Designing a minibinder for ribosomal protein S7

How does a small protein hold on to a surface that is part exposed backbone, part grease and part positive charge? That is the problem posed by this site on 40S ribosomal protein S7 from Phtheirospermum japonicum, where a strand offers hydrogen bonds beside a helix bearing both nonpolar side chains and arginines. Every structure and binding effect here is computed, and none is measured.

The target sequence is: MYTGAQKVHKDKDAEPTEFEENVAQALFDLENTNTEIKSDLKDLYINSALQIDISGGRKAVVIHVPYRLRKAFRKIHPRLVRELEKKFSGKVNILI

Our 93-residue starting binder is: DNLSNGTKFVFAAVDETPEHLTLDMIFSKKGYVFEATIRRPASPEVTVISLLKEVIRAAEAAKGKKSAEYDRFLDLAIEVLRHLVRRAEAEAQ

Predicted starting complex, target first:
């Protein structure tokens, strides 16, 4: 129930969408199961996640992250994207 | 997983202060990355929309410099950026 809630922080008491909760849960799961990225995820969280449809039946996921965390996300970006792709099996797309 | 699979990841961060507006974006799909950071002094003409349009111009300028596959990746990134611009314009009315 509360396992992923710490990985998404909304402004002005807005509630996360179901998709945002799923992304937050994936980040929490990676923190607890992936030894190579665990310490890098410890203090990270997102502000929002949005899935959009792009041409050819493809999808994009836009993740908005706090500006102060931008360098931490950039540091792990290739590994993080790889692991998110595994967890979502091509179902996931992101936005600011 | 390759460019023909359906999913592309974009990480975005915005910093707004009385002095500056900054947009920092990373587009990725397996093996391909495009990064852009745009920072402008605060003014009425400088908005997230205007910075997204600057990122589009940067992505277009990067085409033709590596490979046809990279250019197709950039086209996908530009498509995402255009969606973001349209959404932001709709919300601003």
């Amino acid at each position: 129930m509360y396992t992923g809630a710490q990985k998404v922080h909304k402004d002005k008491d807005a509630e996360p969408t179901e998709f945002e909760e799923n992304v937050a849960q994936a980040l929490f799961d990676l923190e607890n199961t992936n030894t190579e990225i665990k310490s890098d995820l410890k203090d990270l969280y997102i502000n929002s996640a949005l899935q959009i449809d792009i041409s050819g039946g493809r999808k994009a996921v836009v993740i908005h992250v706090p500006y102060r965390l931008r360098k931490a996300f950039r540091k792990i970006h290739p590994r993080l994207v790889r692991e998110l792709e595994k967890k979502f099996s091509g179902k996931v797309n992101i936005l600011i | 997983d390759n460019l023909s699979n359906g999913t592309k990841f974009v990480f975005a961060a915005v910093d707004e202060t009385p002095e500056h507006l900054t947009l920092d974006m990373i587009f990725s799909k397996k093996g391909y990355v495009f990064e852009a950071t745009i920072r402008r002094p605060a003014s009425p003409e400088v908005t997230v929309i205007s910075l997204l349009k600057e990122v589009i111009r940067a992505a277009e300028a990067a085409k033709g410099k590596k490979s046809a596959e990279y250019d197709r990746f950039l086209d996908l990134a530009i498509e995402v950026l255009r969606h973001l611009v349209r959404r932001a314009e709709a919300e601003a009315q």

The binder's first strand pairs with the target backbone from K59 to V65, laying F9 and F11 against the target helix. Binder D24 and E35 meet the target's arginines, while the binder's second helix covers target L50, I52 and I54. Each step makes swaps in the best design so far, which we call the reference, and is compared with it.

We begin with D15Y+K30W, and computed binding goes down. The binder's tyrosine rests on target Y67, as the aspartate did. Its tryptophan finds no steady partner, where the lysine grazed target E85. The added rings apparently buy little.

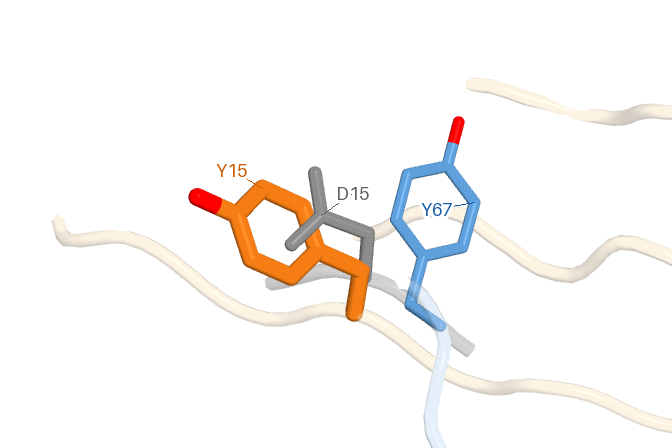
D15Y beside target Y67, with the old side chain gray, the new one orange and target residues blue, as in the other close-ups. The close-ups each come from a single predicted structure, whose polar contacts are dashed; the text goes by what most predictions agree on, which may be fewer bonds.

V33Q+R87I leaves predicted binding about level. Binder V33 lay against target H77, and binder R87 against target L50. Both replacements merely brush those partners, suggesting that neither contact bears much weight.

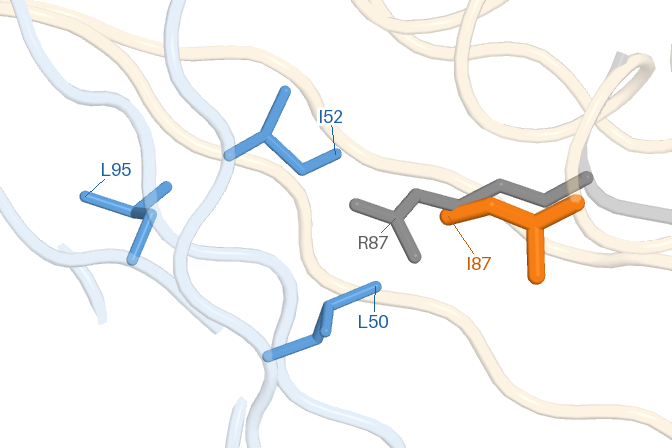
R87I with target L50, I52 and L95.

F9A+A13F brings a large predicted loss. Binder F9 sat among target V61, V81, L84 and E85, whereas the alanine touches target L95 in a shifted pose. Binder position 13 trades target Y67 for V65 and R70, and binder K8 loses its strand hydrogen bonds. Emptying a nonpolar pocket is a plausible cause, though the new bulk at 13 may contribute.

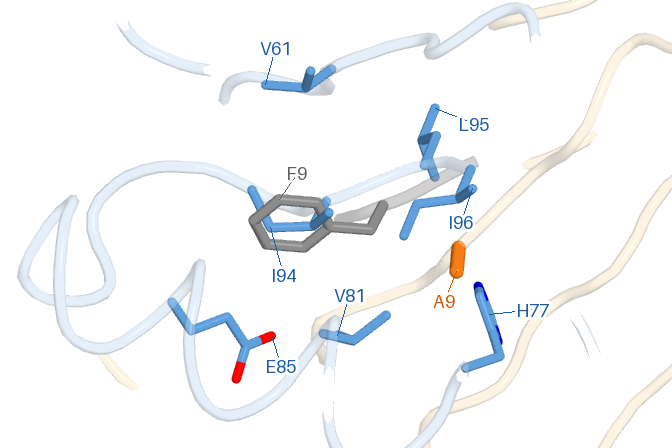
F9A with target V61, V81, E85 and L95.

With G6E+V10M, the prediction hardly moves. Binder position 6 gives up its backbone hydrogen bond to target K59. The methionine, like the valine, pairs with target V61 and I63 and leans on V62, so a longer nonpolar chain seems acceptable there.

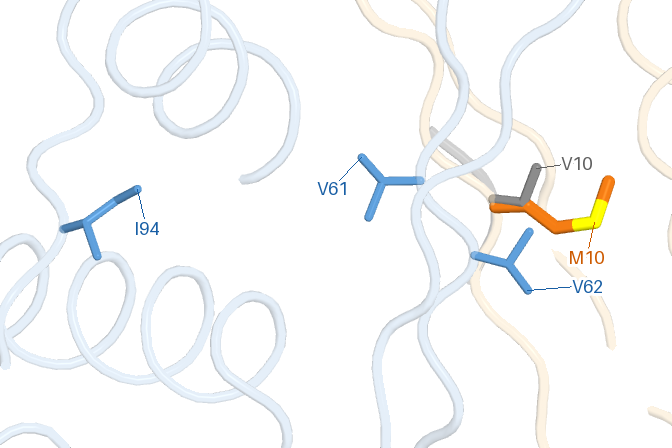
V10M with target V61, V62 and I94.

Computed binding falls with V33R+H83R. Binder R83 keeps the histidine's contact with target I52 and adds a hydrogen bond to the backbone of target D53. But binder position 33 leaves target H77 to sit beside target R74, and binder D24 loses its salt bridge to target R70. Repulsion between arginines may outweigh the new bond.

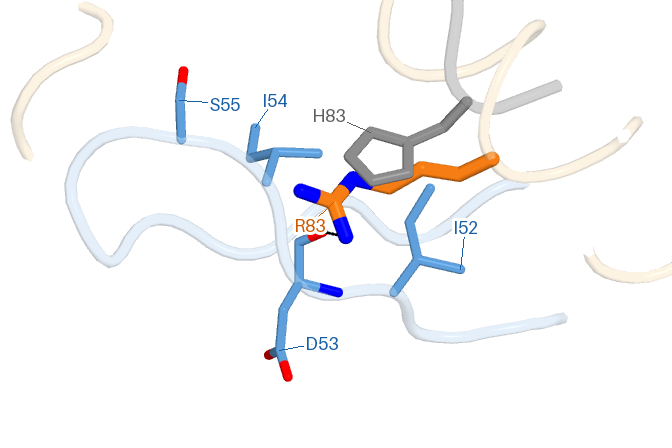
H83R with target I52, D53, I54 and S55.

K8R+A13Q also gives a predicted loss. Binder K8 paired with target K59 and V61, but the arginine only skims that strand, and the pose shifts. The binder's glutamine keeps the alanine's contact with target Y67 and adds V65. Either swap could be unsettling the strand pairing.

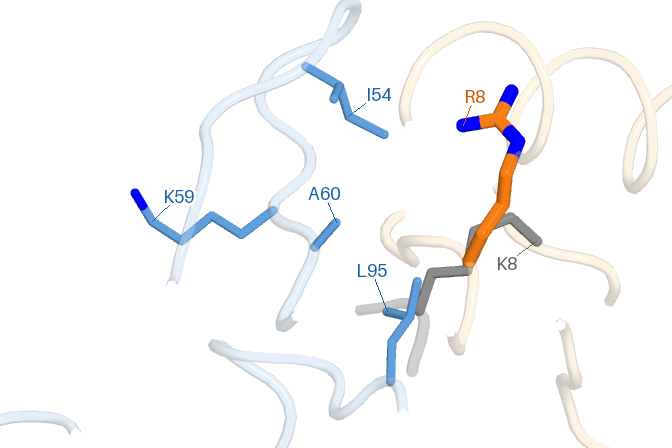
K8R with target I54, K59, A60 and L95.

For I26R+R87H, computed binding is essentially unchanged. Binder I26 lay across target R74 and H77. The arginine hydrogen-bonds to H77, perhaps offsetting the like charge of R74 nearby. The binder's new histidine takes over the contact with target L50.

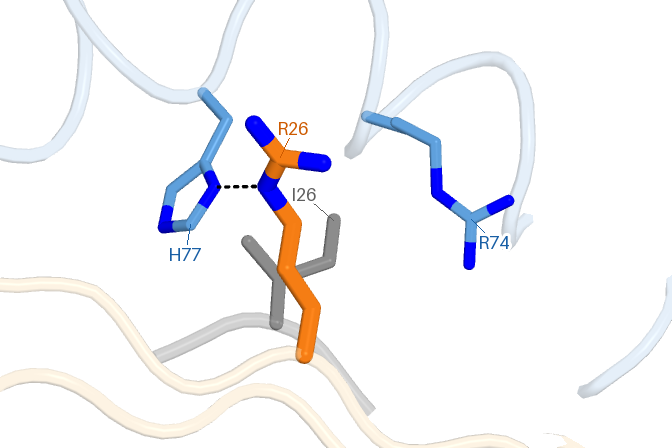
I26R with target R74 and H77.

G6Q+V80F sends computed binding sharply down. The glutamine keeps the glycine's backbone bond to target K59. Binder V80 touched target I52, and the phenylalanine reaches I54, A60 and V62 as well, but binder V10 loses target V62 and binder H83 loses target I52. The ring may be wedging its neighbors away, so touching more need not mean fitting better.

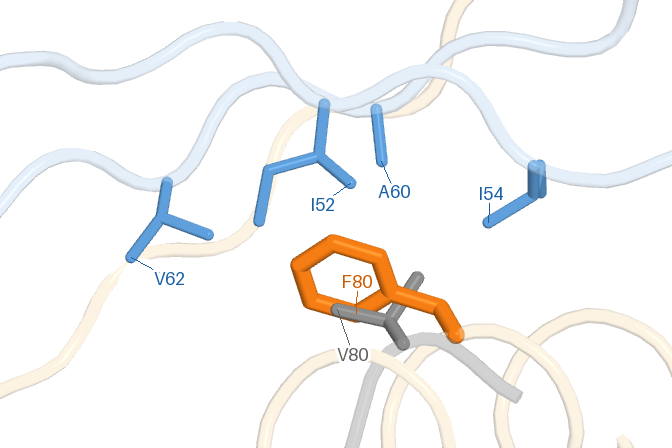
V80F with target I52, I54, A60 and V62.

A large predicted loss follows V10Q+L84Y. Binder L84 touched target V62, and the tyrosine extends to target L50, I52 and H64, hydrogen-bonding to the histidine. Meanwhile the glutamine loses the valine's backbone bonds to target V61 and I63. Broken pairing is the likely cost, whether it comes from the polar side chain or from crowding by the ring.

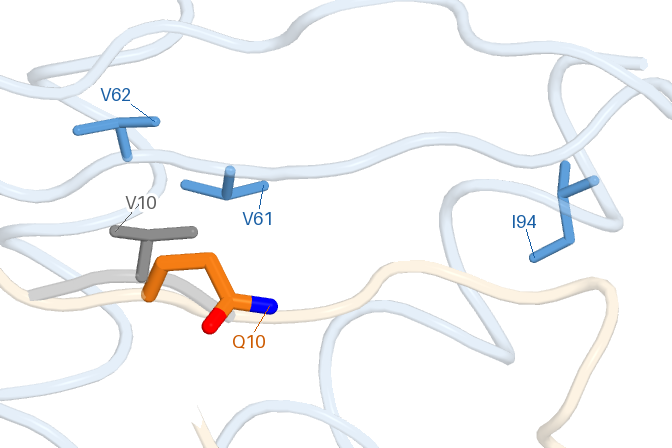
V10Q with target V61, V62 and I94.

V14L+R87L makes no real difference to the prediction. Binder position 14 only grazes target H64 and Y67 with either side chain, and the leucine at 87 loosens the contact with target L50. Both positions look peripheral.

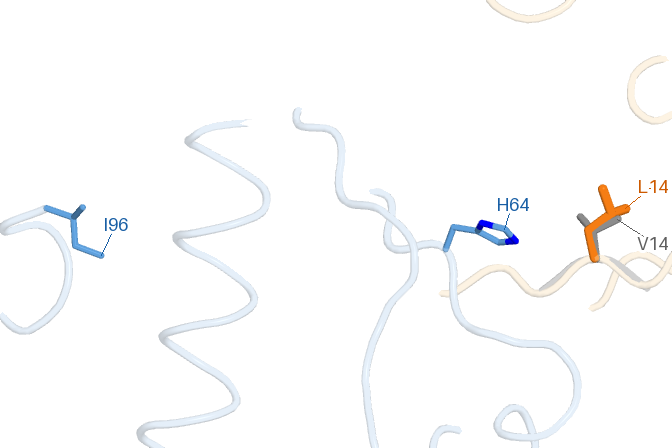
V14L with target H64 and I96.

Computed binding holds steady with F9M+I26M. Binder M9 retains target V61, V81 and L84, though not E85, and binder M26 covers target R74 and H77 as isoleucine did. The pocket around position 9 appears to accept a sizeable nonpolar group without a ring.

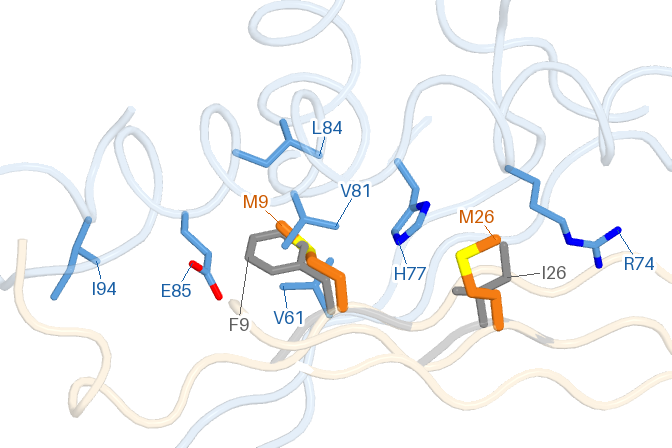
F9M+I26M with target V61, R74, H77, V81 and L84.

G6Q+F11Y yields neither a predicted gain nor a loss. Binder position 6 drops its bond to target K59. Binder F11 touched target I63, F73, H77, L80 and V81, while the tyrosine keeps only F73 and picks up V65. The contacts do not explain why this costs so little. Since G6Q is tolerated here, V80F becomes the likelier cause of the earlier predicted drop.

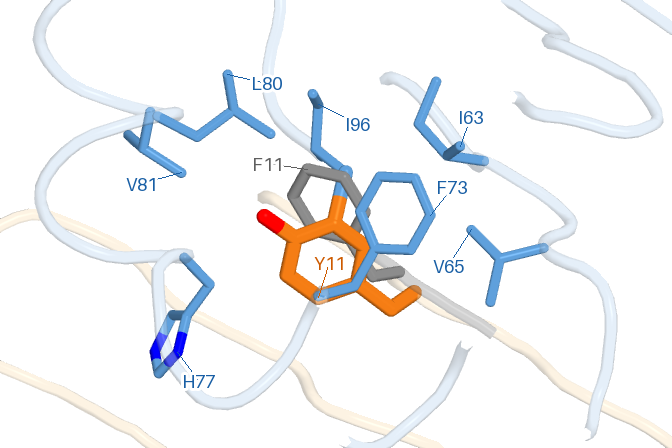
F11Y with target I63, V65, F73 and H77.

With F9Y+A12V, computed binding goes up. The binder's tyrosine keeps the phenylalanine's partners, target V61, V81, L84 and E85. The valine preserves the alanine's backbone bonds to target I63 and V65 and adds packing against H64. Valine's liking for strands may help too, although we cannot divide the credit. Both swaps enter the reference.

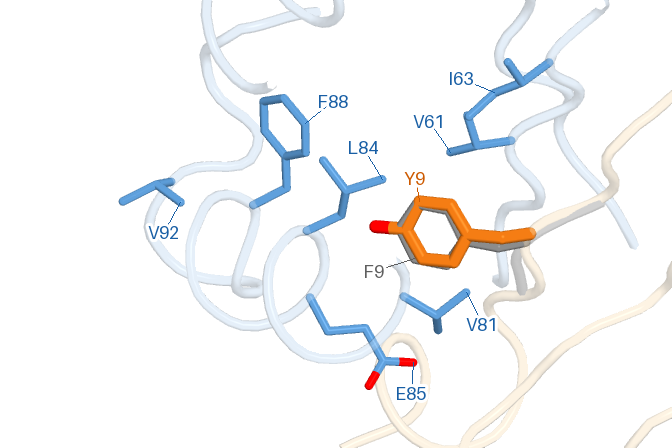
F9Y with target V61, V81, L84 and E85.

D24E+I26R produces a predicted loss against this new reference. The glutamate keeps the aspartate's salt bridge to target R70. Binder R26 again adds a hydrogen bond to target H77 while crowding the charge of R74, and binder L3 slips off target K59. Repulsion may contribute, but I26R was tolerated before, so its effect would have to depend on context.

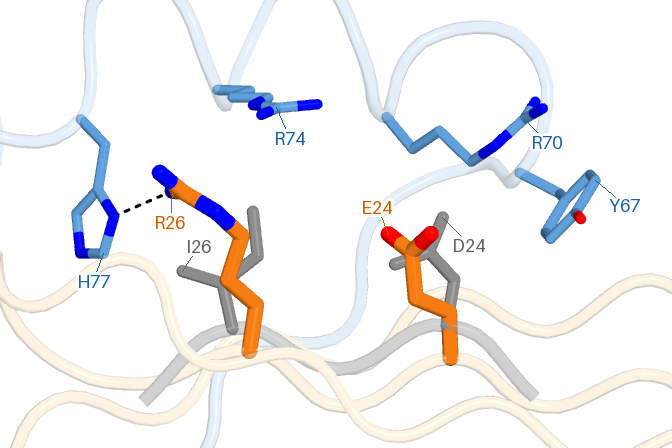
D24E+I26R with target Y67, R70, R74 and H77.

Under L3I+K8D, computed binding declines. The aspartate maintains the lysine's backbone bonds to target K59 and V61, but the isoleucine loses the leucine's hold on K59. That lost packing may matter, as may aspartate's poor fit to strands.

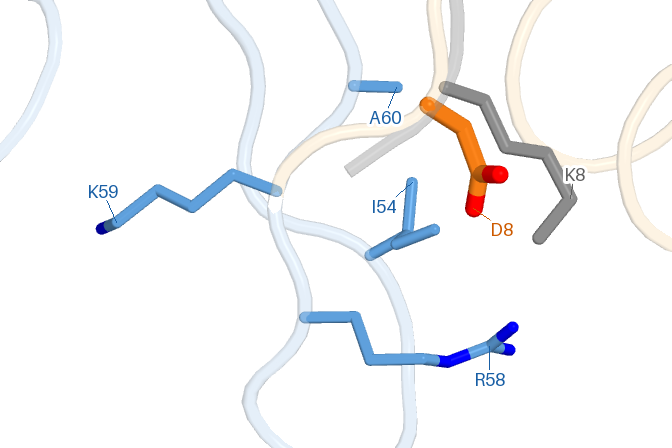
K8D with target I54, R58, K59 and A60.

L3F+R39K is a predicted loss as well. Binder position 3 again lets go of target K59, and the lysine lacks the hydrogen bond that binder R39 made to target Y67. Binder D24 also loses its bridge to target R70. Any of these could account for the result.

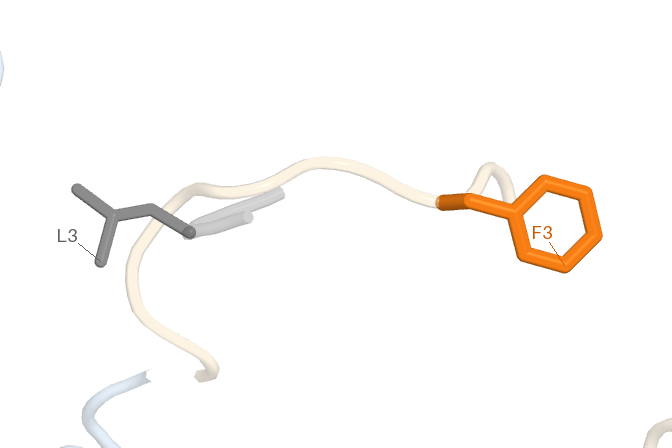
L3F, with the old binder laid onto the new pose and no target residue close enough to be drawn.

K8M+D24E delivers a predicted gain. The methionine keeps the backbone bonds to target K59 and V61 while removing a positive charge near target R58. The glutamate, longer than aspartate, now bridges both target R70 and R74. Binder L3 exchanges its packing on target K59 for a backbone bond to R58. A better charge match is a reasonable inference, but D24E also appeared in a losing pair, so neither swap earns sole credit. Both join the reference.

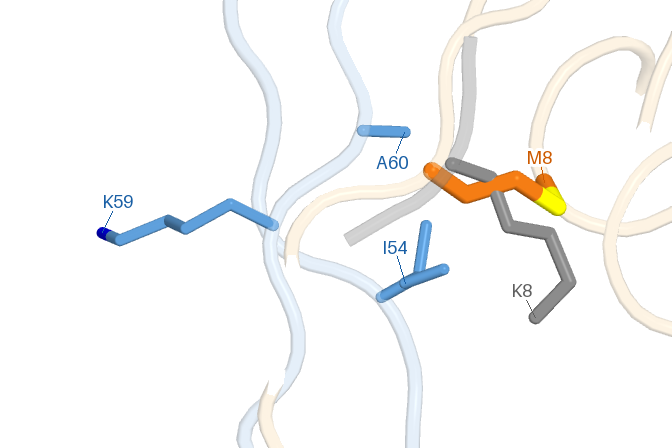
K8M with target I54, K59 and A60.

M8I+D15L takes computed binding down. The isoleucine retains the methionine's backbone bonds, and the leucine rests on target Y67 as the aspartate did. Elsewhere, binder L76 loses target I54 and R58. Branching at position 8 might disturb that corner, or the aspartate at 15 may matter more than its contacts show.

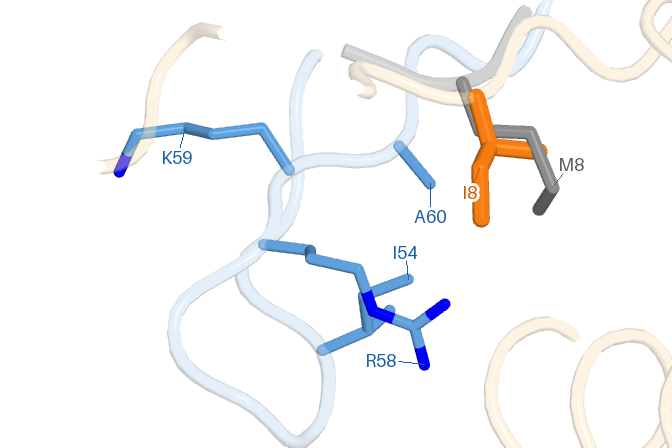
M8I with target I54, R58, K59 and A60.

The best design overall carries K8M+F9Y+A12V+D24E. It shows a large predicted gain over the start, and its interface is modelled with confidence.

Its sequence is: DNLSNGTMYVFVAVDETPEHLTLEMIFSKKGYVFEATIRRPASPEVTVISLLKEVIRAAEAAKGKKSAEYDRFLDLAIEVLRHLVRRAEAEAQ

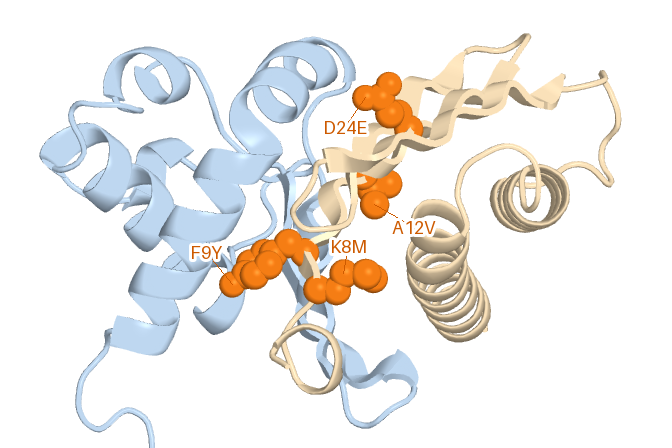
The final complex, with the target pale blue, the binder pale orange and side chains that differ from the start as orange spheres.

So what does this target want? The predictions favor unbroken backbone pairing of binder positions 8, 10 and 12 with target K59, V61, I63 and V65. Along that binder strand, they favor methionine at 8, valine or methionine at 10, and valine at 12 against target H64. Position 9 suits a large, mostly nonpolar side chain against target V61, V81 and L84, with tyrosine in the best design. An aromatic ring at 11 meets target F73.

Toward target R70 and R74, the predictions favor an acid at binder position 24, with glutamate paired with methionine at 8, and a nonpolar neighbor at 26. Modest aliphatic side chains at binder positions 80 and 84 suit the target's strand face, while 6, 14 and 87 look forgiving.

Because every swap had a partner, the warnings are tentative. The predictions argue against shrinking binder position 9, enlarging 13, placing glutamine at 10 or rings at 80 and 84, bringing arginine to 33 beside target R74, and replacing binder L3 or D15.